Changing a nanobody against a Halobacillus HPr domain

The target is an HPr domain-containing protein from Halobacillus, and the sequence used here may be just one domain of it.

Target sequence: MNQLSSYQITLNRPLKTNQIMKVYKTISKNGCDLYLHQNQLIADAGHLPKLLSFFLFMNKEESFVMIIDGECVDDVYDEIKGEWQDHIAESTCRRKYNEDMVENETSILV

Starting nanobody sequence: QVQLQESGGGLVQPGGSLRLSCAASGTTLSGNAWGWYRQAPGKERELVASIFGKGIKLYAESVEGRFTISRDNVKNTLYLQMNSLKPEDTAMYYCRDYDTDSWGQGTQVTVSS

Here is the predicted structure of the unmutated complex.
């Protein structure tokens, strides 16, 4: 059954390349989709050049939104949080969508 | 070569509705991620709504419950249904293909009494 959650994240320092690559590897391994949004930047993390460009050009002093969609949302989130460790200043779940809400016209506020 | 053509903008009173269209050629909507952005005079271009290949839709909080993004894969056309329009929705509206970073020319929406 698909899950859907959005998280608001603030970094206290830039992610290293291997920490960004962890996102790509984790969603590839688990078959989840992951999207990133900040202001006019948006990225599908399954598209590696777009993923790398997002973190290169994002404003590191502002929060960004991470959206995870799939059967493995909590596992993917925990794995990424574990890799990013002390580079995260704050991370909060904005919204979790239950299975009934994911069916037809699932909408995520950004 | 990707070409995006917006239409459907215009002048409307507060509380009114408009439907924007974005006709795409040289690309396919069903597999790609697409979005609507807007830019008011003197402001930065901001995201309004996105739709991804699996059908997940994103909306800015300012348009929650009033705007609906959709696509017609047969016509290769992206839509933005805008209801309950407010003066703050006044802007140039652009469609964007995220895969190619292509933009349309924009269509003006003006909400004024």
């Amino acid at each position: 059954m698909n899950q859907l959650s959005s998280y608001q994240i603030t970094l206290n320092r830039p992610l290293k390349t291997n920490q960004i690559m962890k996102v790509y590897k984790t969603i590839s391994k688990n078959g989840c989709d992951l999207y990133l949004h900040q202001n006019q930047l948006i990225a599908d993390a399954g598209h590696l050049p777009k993923l790398l460009s997002f973190f290169l050009f994002m404003n590191k002093e502002e929060s960004f939104v991470m959206i995870i969609d799939g059967e493995c949302v909590d596992d993917v989130y925990d794995e990424i949080k574990g890799e990013w460790q002390d580079h995260i200043a704050e991370s909060t779940c904005r919204r979790k969508y239950n299975e009934d809400m994911v069916e037809n016209e699932t909408s995520i506020l950004v | 070569q990707v070409q995006l053509q917006e239409s459907g903008g215009g002048l409307v009173q507060p509380g009114g509705s408009l439907r924007l269209s974005c006709a795409a050629s040289g690309t396919t909507l069903s597999g790609n991620a697409w979005g609507w952005y807007r830019q008011a005079p003197g402001k930065e271009r901001e995201l309004v709504a996105s739709i991804f290949g699996k059908g997940i839709k994103l909306y800015a909080e300012s348009v929650e419950g009033r705007f609906t993004i959709s696509r017609d894969n047969v016509k290769n056309t992206l839509y933005l249904q805008m209801n309950s329009l407010k003066p703050e929705d006044t802007a140039m509206y652009y469609c964007r293909d995220y895969d190619t970073d292509s933009w349309g020319q924009g269509t003006q929406v003006t909400v004024s009494s």

Numbering runs sequentially along each chain, with no antibody scheme. The site spans strands bearing target Y35, I42 and I67, a loop with Q40, helical K50, and the C-terminal tail around I108. The nanobody's CDR2 lies against the strands and tail, while CDR3 approaches Q40, I42 and K50.

All structures and binding effects below are model predictions, and experiments could show something different. Each step alters the nanobody and is compared with the baseline, the best design so far.

Step 1. F52L, in CDR2, is predicted to be neutral. The phenylalanine rests against target Y35 and I42, and leucine reaches both, while binder K57 adds a contact with target S107. An aromatic ring seems dispensable here. The starting design remains the baseline.

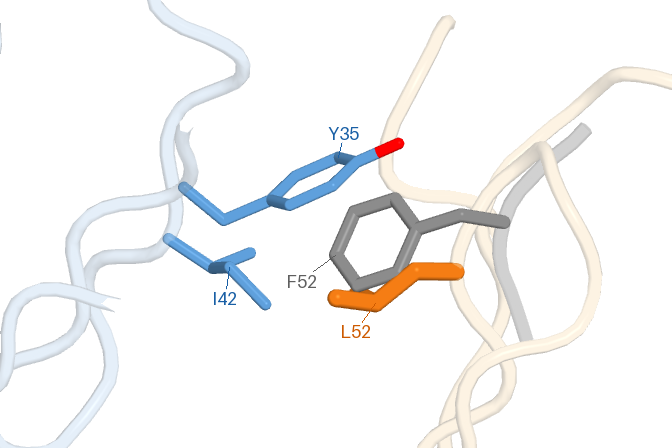
F52L beside target Y35 and I42, with the old side chain in gray, the new one in orange and target residues in blue. Here and below, any dashes link polar atoms that lie close in one sampled model; the description keeps to bonds found in a majority of the models.

Step 2. For F52V, the prediction is neutral. The shorter valine keeps target Y35 but falls short of I42, and binder K54 no longer nestles against target D33. These losses carry no evident cost, but the change offers no gain and is not kept.

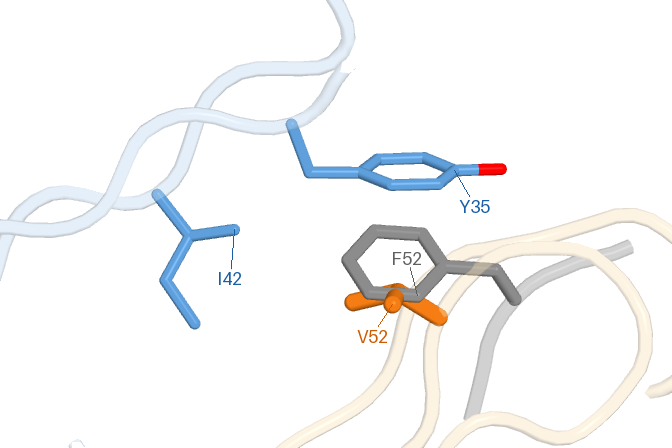
F52V with target Y35 and I42.

Step 3. Y59R, also in CDR2, is predicted to make no real difference. Like tyrosine, arginine touches target S107 and forms backbone hydrogen bonds with I108 and V110. Binder K57 gains contact with target S107 but loses its backbone bond to T106. Main-chain pairing can survive a side-chain swap, which probably explains the tolerance. Y59 stays.

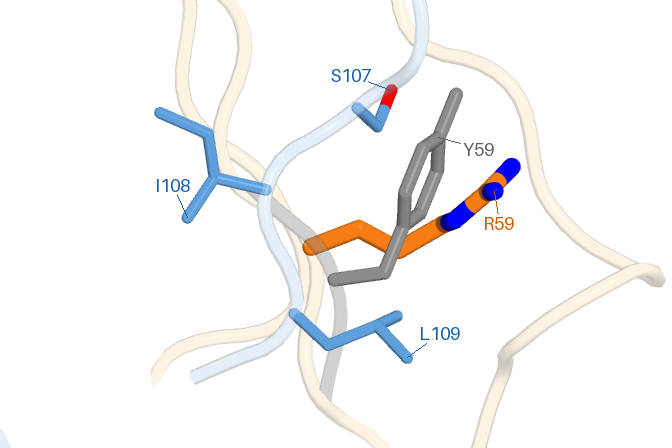
Y59R with target S107, I108 and L109.

Step 4. D99N + D101G, in CDR3, is predicted to be deleterious. In the baseline, D99 only grazes target K50 and D101 has no consistent partner. The variant cannot be placed reliably on the target. Removing negative charge near a lysine may matter, as may glycine's flexibility, but the two changes cannot be judged separately. Both are dropped.

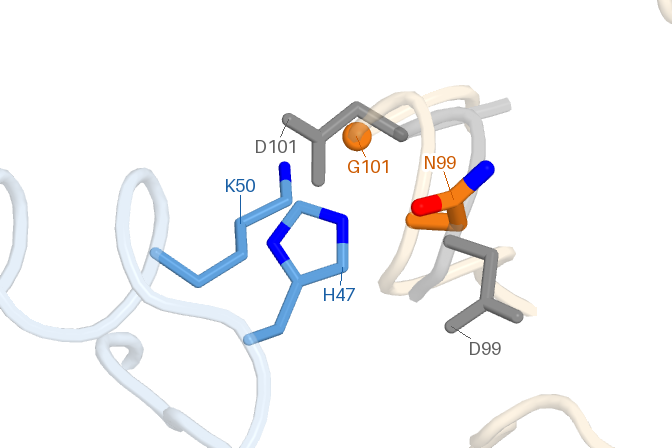
D99N + D101G with target H47 and K50.

Step 5. L58R, in CDR2, is predicted to be strongly deleterious. The leucine sits among target I67, I108 and V110, a hydrophobic cluster joining a strand to the tail. With arginine, no dependable binding arrangement emerges. A long, charged side chain is probably costly to bury there, and the baseline stands.

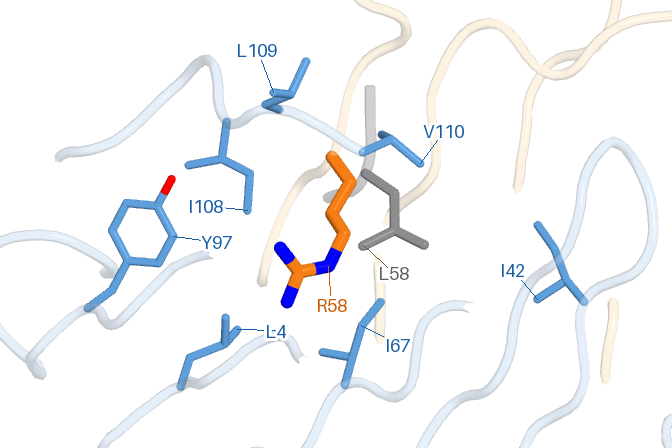
L58R with target residues including I42, I67, I108 and V110.

Step 6. The prediction for L58V is deleterious. Valine preserves the nonpolar character suited to target I67, I108 and V110, yet the modelled complex becomes uncertain. Being a carbon shorter than leucine, it may underfill the space, so hydrophobicity alone appears insufficient. The change is discarded.

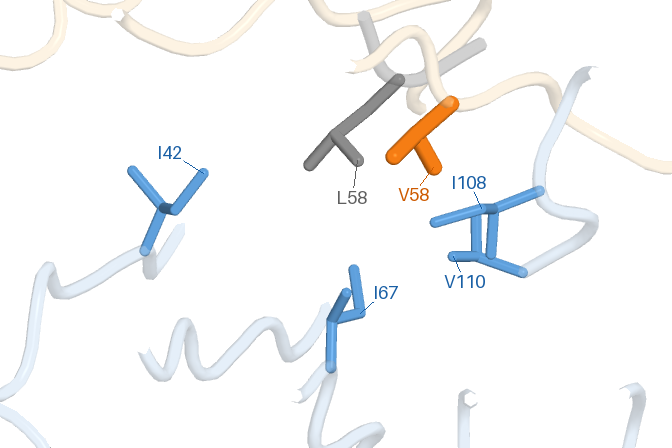
L58V with target I42, I67, I108 and V110.

Step 7. F52Y is predicted to be deleterious. It adds only a hydroxyl to the ring lying against target Y35 and I42, but leaves the nanobody's placement in doubt. The hydroxyl may crowd this patch or lack a hydrogen-bond partner, though no trustworthy contacts are available to show it. F52 stays.

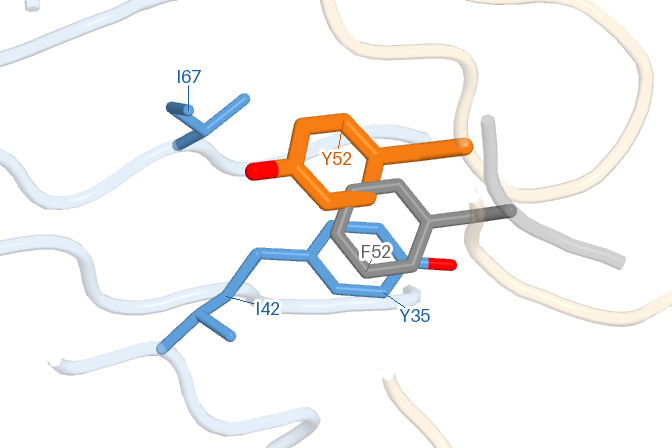
F52Y with target Y35, I42 and I67.

Step 8. R96E, in CDR3, is expected to be deleterious. Arginine hydrogen-bonds to the backbone of target Q40, whereas the glutamate variant has no well-defined position on the target. Glutamate is shorter, oppositely charged and normally unable to donate a side-chain hydrogen bond, any of which could account for the result. R96 is retained.

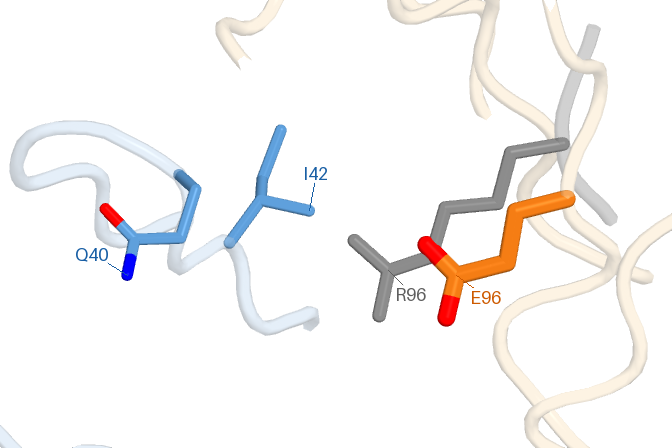
R96E with target Q40 and I42.

Step 9. Y98F, in CDR3, is predicted to be neutral. Both rings lean on target I42, suggesting that the tyrosine hydroxyl contributes little. The hydrogen bond from this residue's backbone to target K50 disappears without an apparent penalty. The baseline is unchanged.

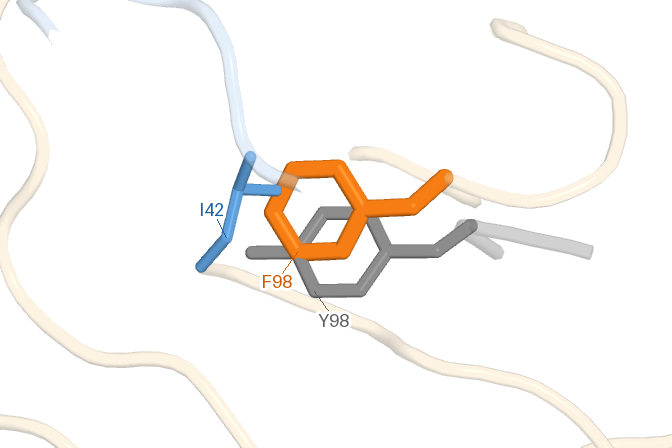
Y98F with target I42.

Step 10. A neutral effect is predicted for I56M, in CDR2. Isoleucine touches target D69, while the flexible methionine settles against Y35 instead. An aromatic neighbour suits a nonpolar side chain, but this exchange of partners brings no clear advantage and is not adopted.

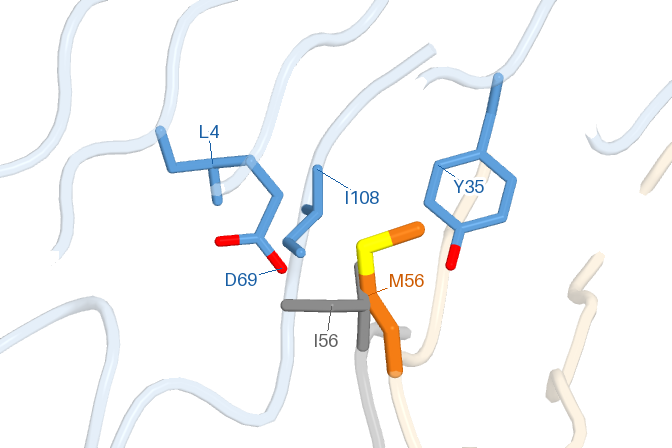
I56M with target L4, Y35, D69 and I108.

Step 11. S50L + K54H, both in CDR2, is predicted to be deleterious. Binder S50 only brushes target I42, while K54 lies against target D33 and forms a salt bridge with it. The variant's binding geometry is unresolved. Histidine, shorter and mostly uncharged, may give up the bridge, or leucine may crowd the interface. Neither explanation is isolated, and both changes are dropped.

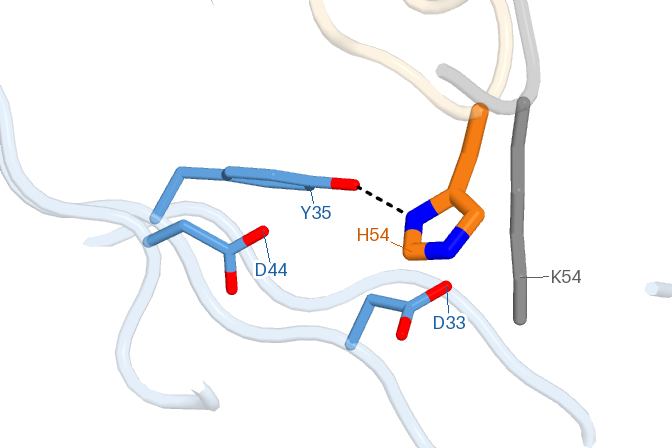
K54H with target D33, Y35 and D44.

Step 12. L58D is predicted to be strongly deleterious. Aspartate replaces the leucine that meets target I67, I108 and V110, and no credible docked structure results. Since arginine fares similarly, the likely problem is charge of either sign in a hydrophobic cluster. The baseline is still the starting design.

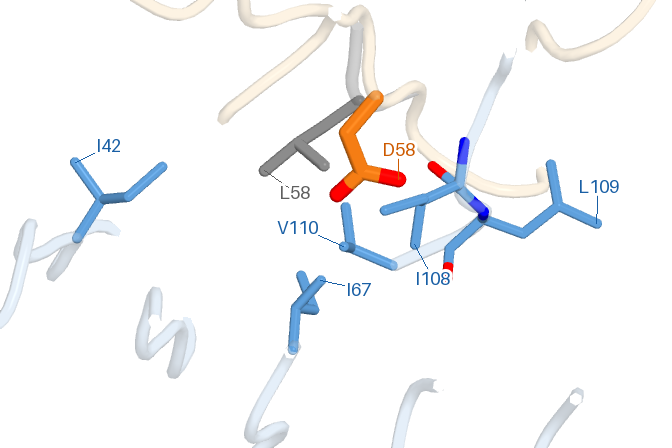
L58D laid onto the earlier design's pose, with target I42, I67, I108, L109 and V110.

Step 13. D99F comes out neutral in the prediction. Aspartate's marginal contact with target K50 gives way to a phenylalanine resting on target H47. The charge at position 99 therefore looks dispensable, at least when a ring replaces it, but the new contact yields no net gain. D99 stays.

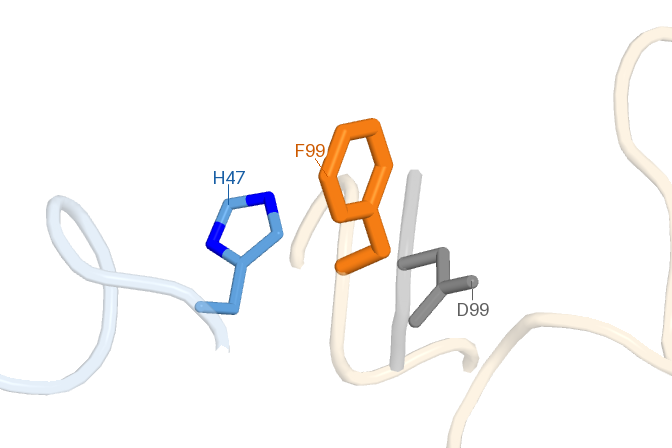
D99F with target H47.

Step 14. L58I is predicted to be beneficial. Isoleucine keeps target I67 and V110 and, in this structure, exchanges I108 for Y35. It has leucine's size and hydrophobicity but branches closer to the backbone. Given the result with valine, which branches the same way, the gain probably needs both this shape and the full length. L58I joins the baseline.

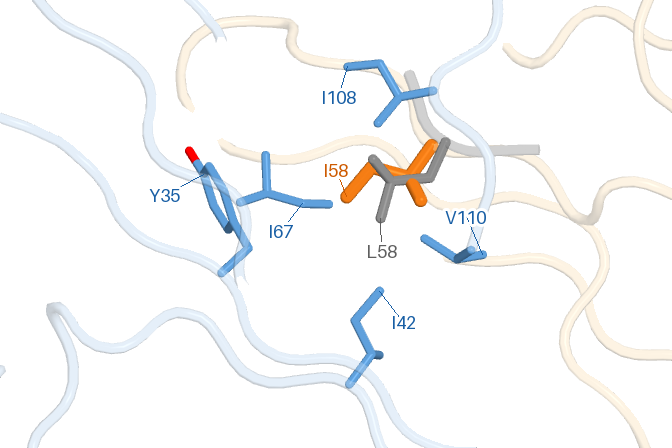
L58I with target Y35, I42, I67, I108 and V110.

Step 15. K57L, in CDR2, is predicted to be deleterious. In the new baseline, lysine forms a salt bridge with target E105. Leucine merely touches E105, though its backbone bonds to T106 and I108. Elsewhere, binder L47 loses target H37, F52 loses target D44, and I56 loses target I108. The missing bridge and this wider loosening may both contribute. K57 is kept.

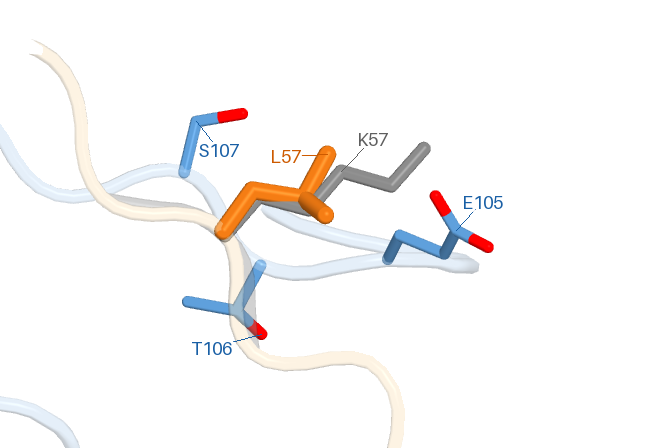
K57L with target E105, T106 and S107.

Step 16. For F52I, the predicted effect is deleterious. Phenylalanine now touches target D44 as well as Y35 and I42. Isoleucine keeps only the latter pair, and binder K54 loses its close fit against target D33. Valine shed that same K54 contact harmlessly on the earlier baseline, so the contacts do not fully explain this result. The change is set aside.

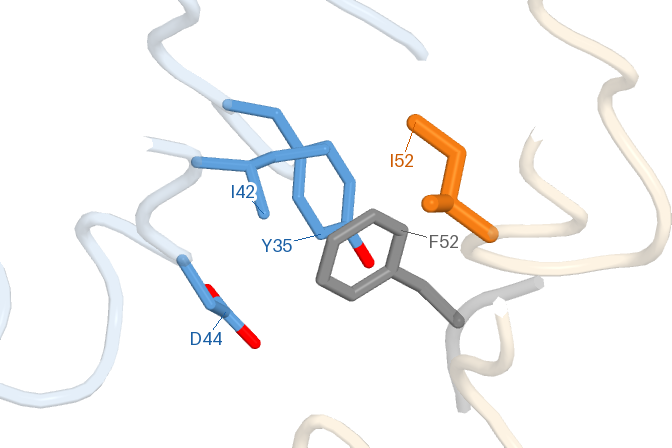
F52I with target Y35, I42 and D44.

Step 17. F52M + I56L is predicted to be beneficial. Methionine holds target Y35 and I42 while giving up D44, so that contact is evidently not required. At position 56, leucine keeps target Y35 and trades I108 for L4. The pair may fit the nonpolar surface around Y35 more snugly, but neither change is tested alone, so the credit is shared. Both enter the baseline.

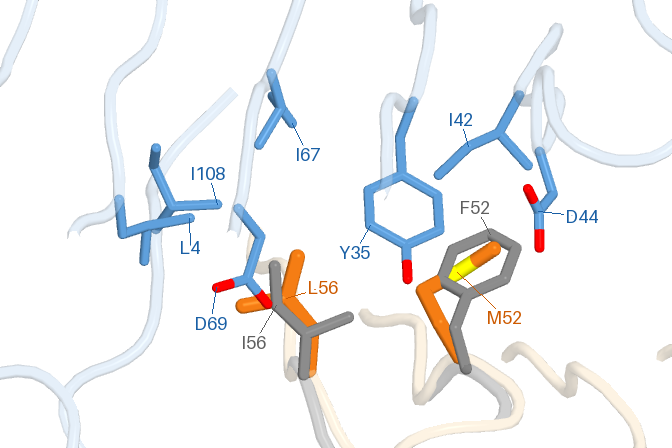
F52M + I56L with target residues including L4, Y35, I42, D44 and I108.

Step 18. K57L, on this updated baseline, is predicted to be neutral. Here lysine touches target S107 and pairs with the I108 backbone, with no bridge to E105. Leucine preserves both interactions, adding contact with E105 and a backbone bond to T106. Having no salt bridge to lose may explain the difference from step 15: a change's effect depends on its surroundings. K57 stays.

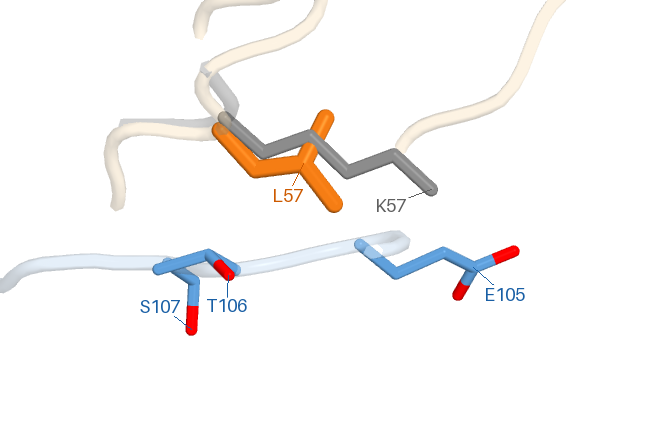
K57L with target E105, T106 and S107.

Step 19. Y98L is predicted to be beneficial. Leucine keeps the contact with target I42 and the hydrogen bond from its own backbone to K50. Meanwhile, binder I58 reaches target I42, and binder D101 forms a salt bridge with target K50. Since phenylalanine was neutral earlier, replacing the ring with a smaller side chain may be what lets these neighbours settle closer. The change is carried forward.

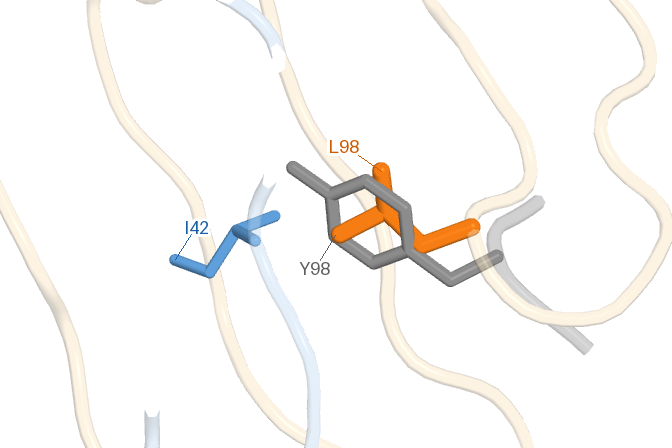
Y98L with target I42.

The best design overall is F52M + I56L + L58I + Y98L. It is predicted to be a large improvement on the start, and its interface is modelled with confidence.

Final nanobody sequence: QVQLQESGGGLVQPGGSLRLSCAASGTTLSGNAWGWYRQAPGKERELVASIMGKGLKIYAESVEGRFTISRDNVKNTLYLQMNSLKPEDTAMYYCRDLDTDSWGQGTQVTVSS

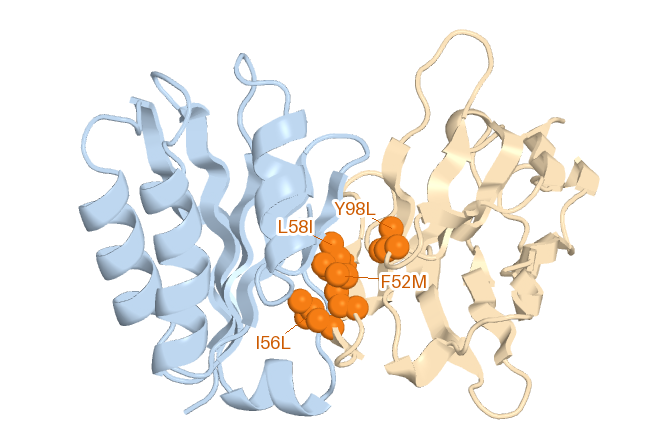
The whole final complex, with the target in pale blue, the binder in pale orange and the side chains that differ from the start as orange spheres.

Against this target, the predictions favor well-fitted aliphatic side chains at the centre of the interface. Binder position 58 is especially sensitive and does best with isoleucine, which finally meets target I42, I67, I108 and V110. Methionine at 52 and leucine at 56 are favored as a pair around target Y35, and leucine at 98 suits target I42.

Polar contacts surround that core. The backbones of binder K57 and Y59 pair with the target's tail, and both positions can tolerate another side chain, although 57 depends on context. Binder K54 bridges to target D33, and D101 to target K50. In the framework, Y37 bonds to target Q40, L47 touches target H37, and E61 and E64 bridge to target R94 and R95 respectively, though no step tests these positions.

The predictions argue most strongly against charge at binder position 58. They also disfavor valine there, tyrosine or isoleucine at 52, and the pairs S50L + K54H and D99N + D101G. Glutamate at 96 is likewise best avoided, even though R96's bond to target Q40 is not among the final contacts.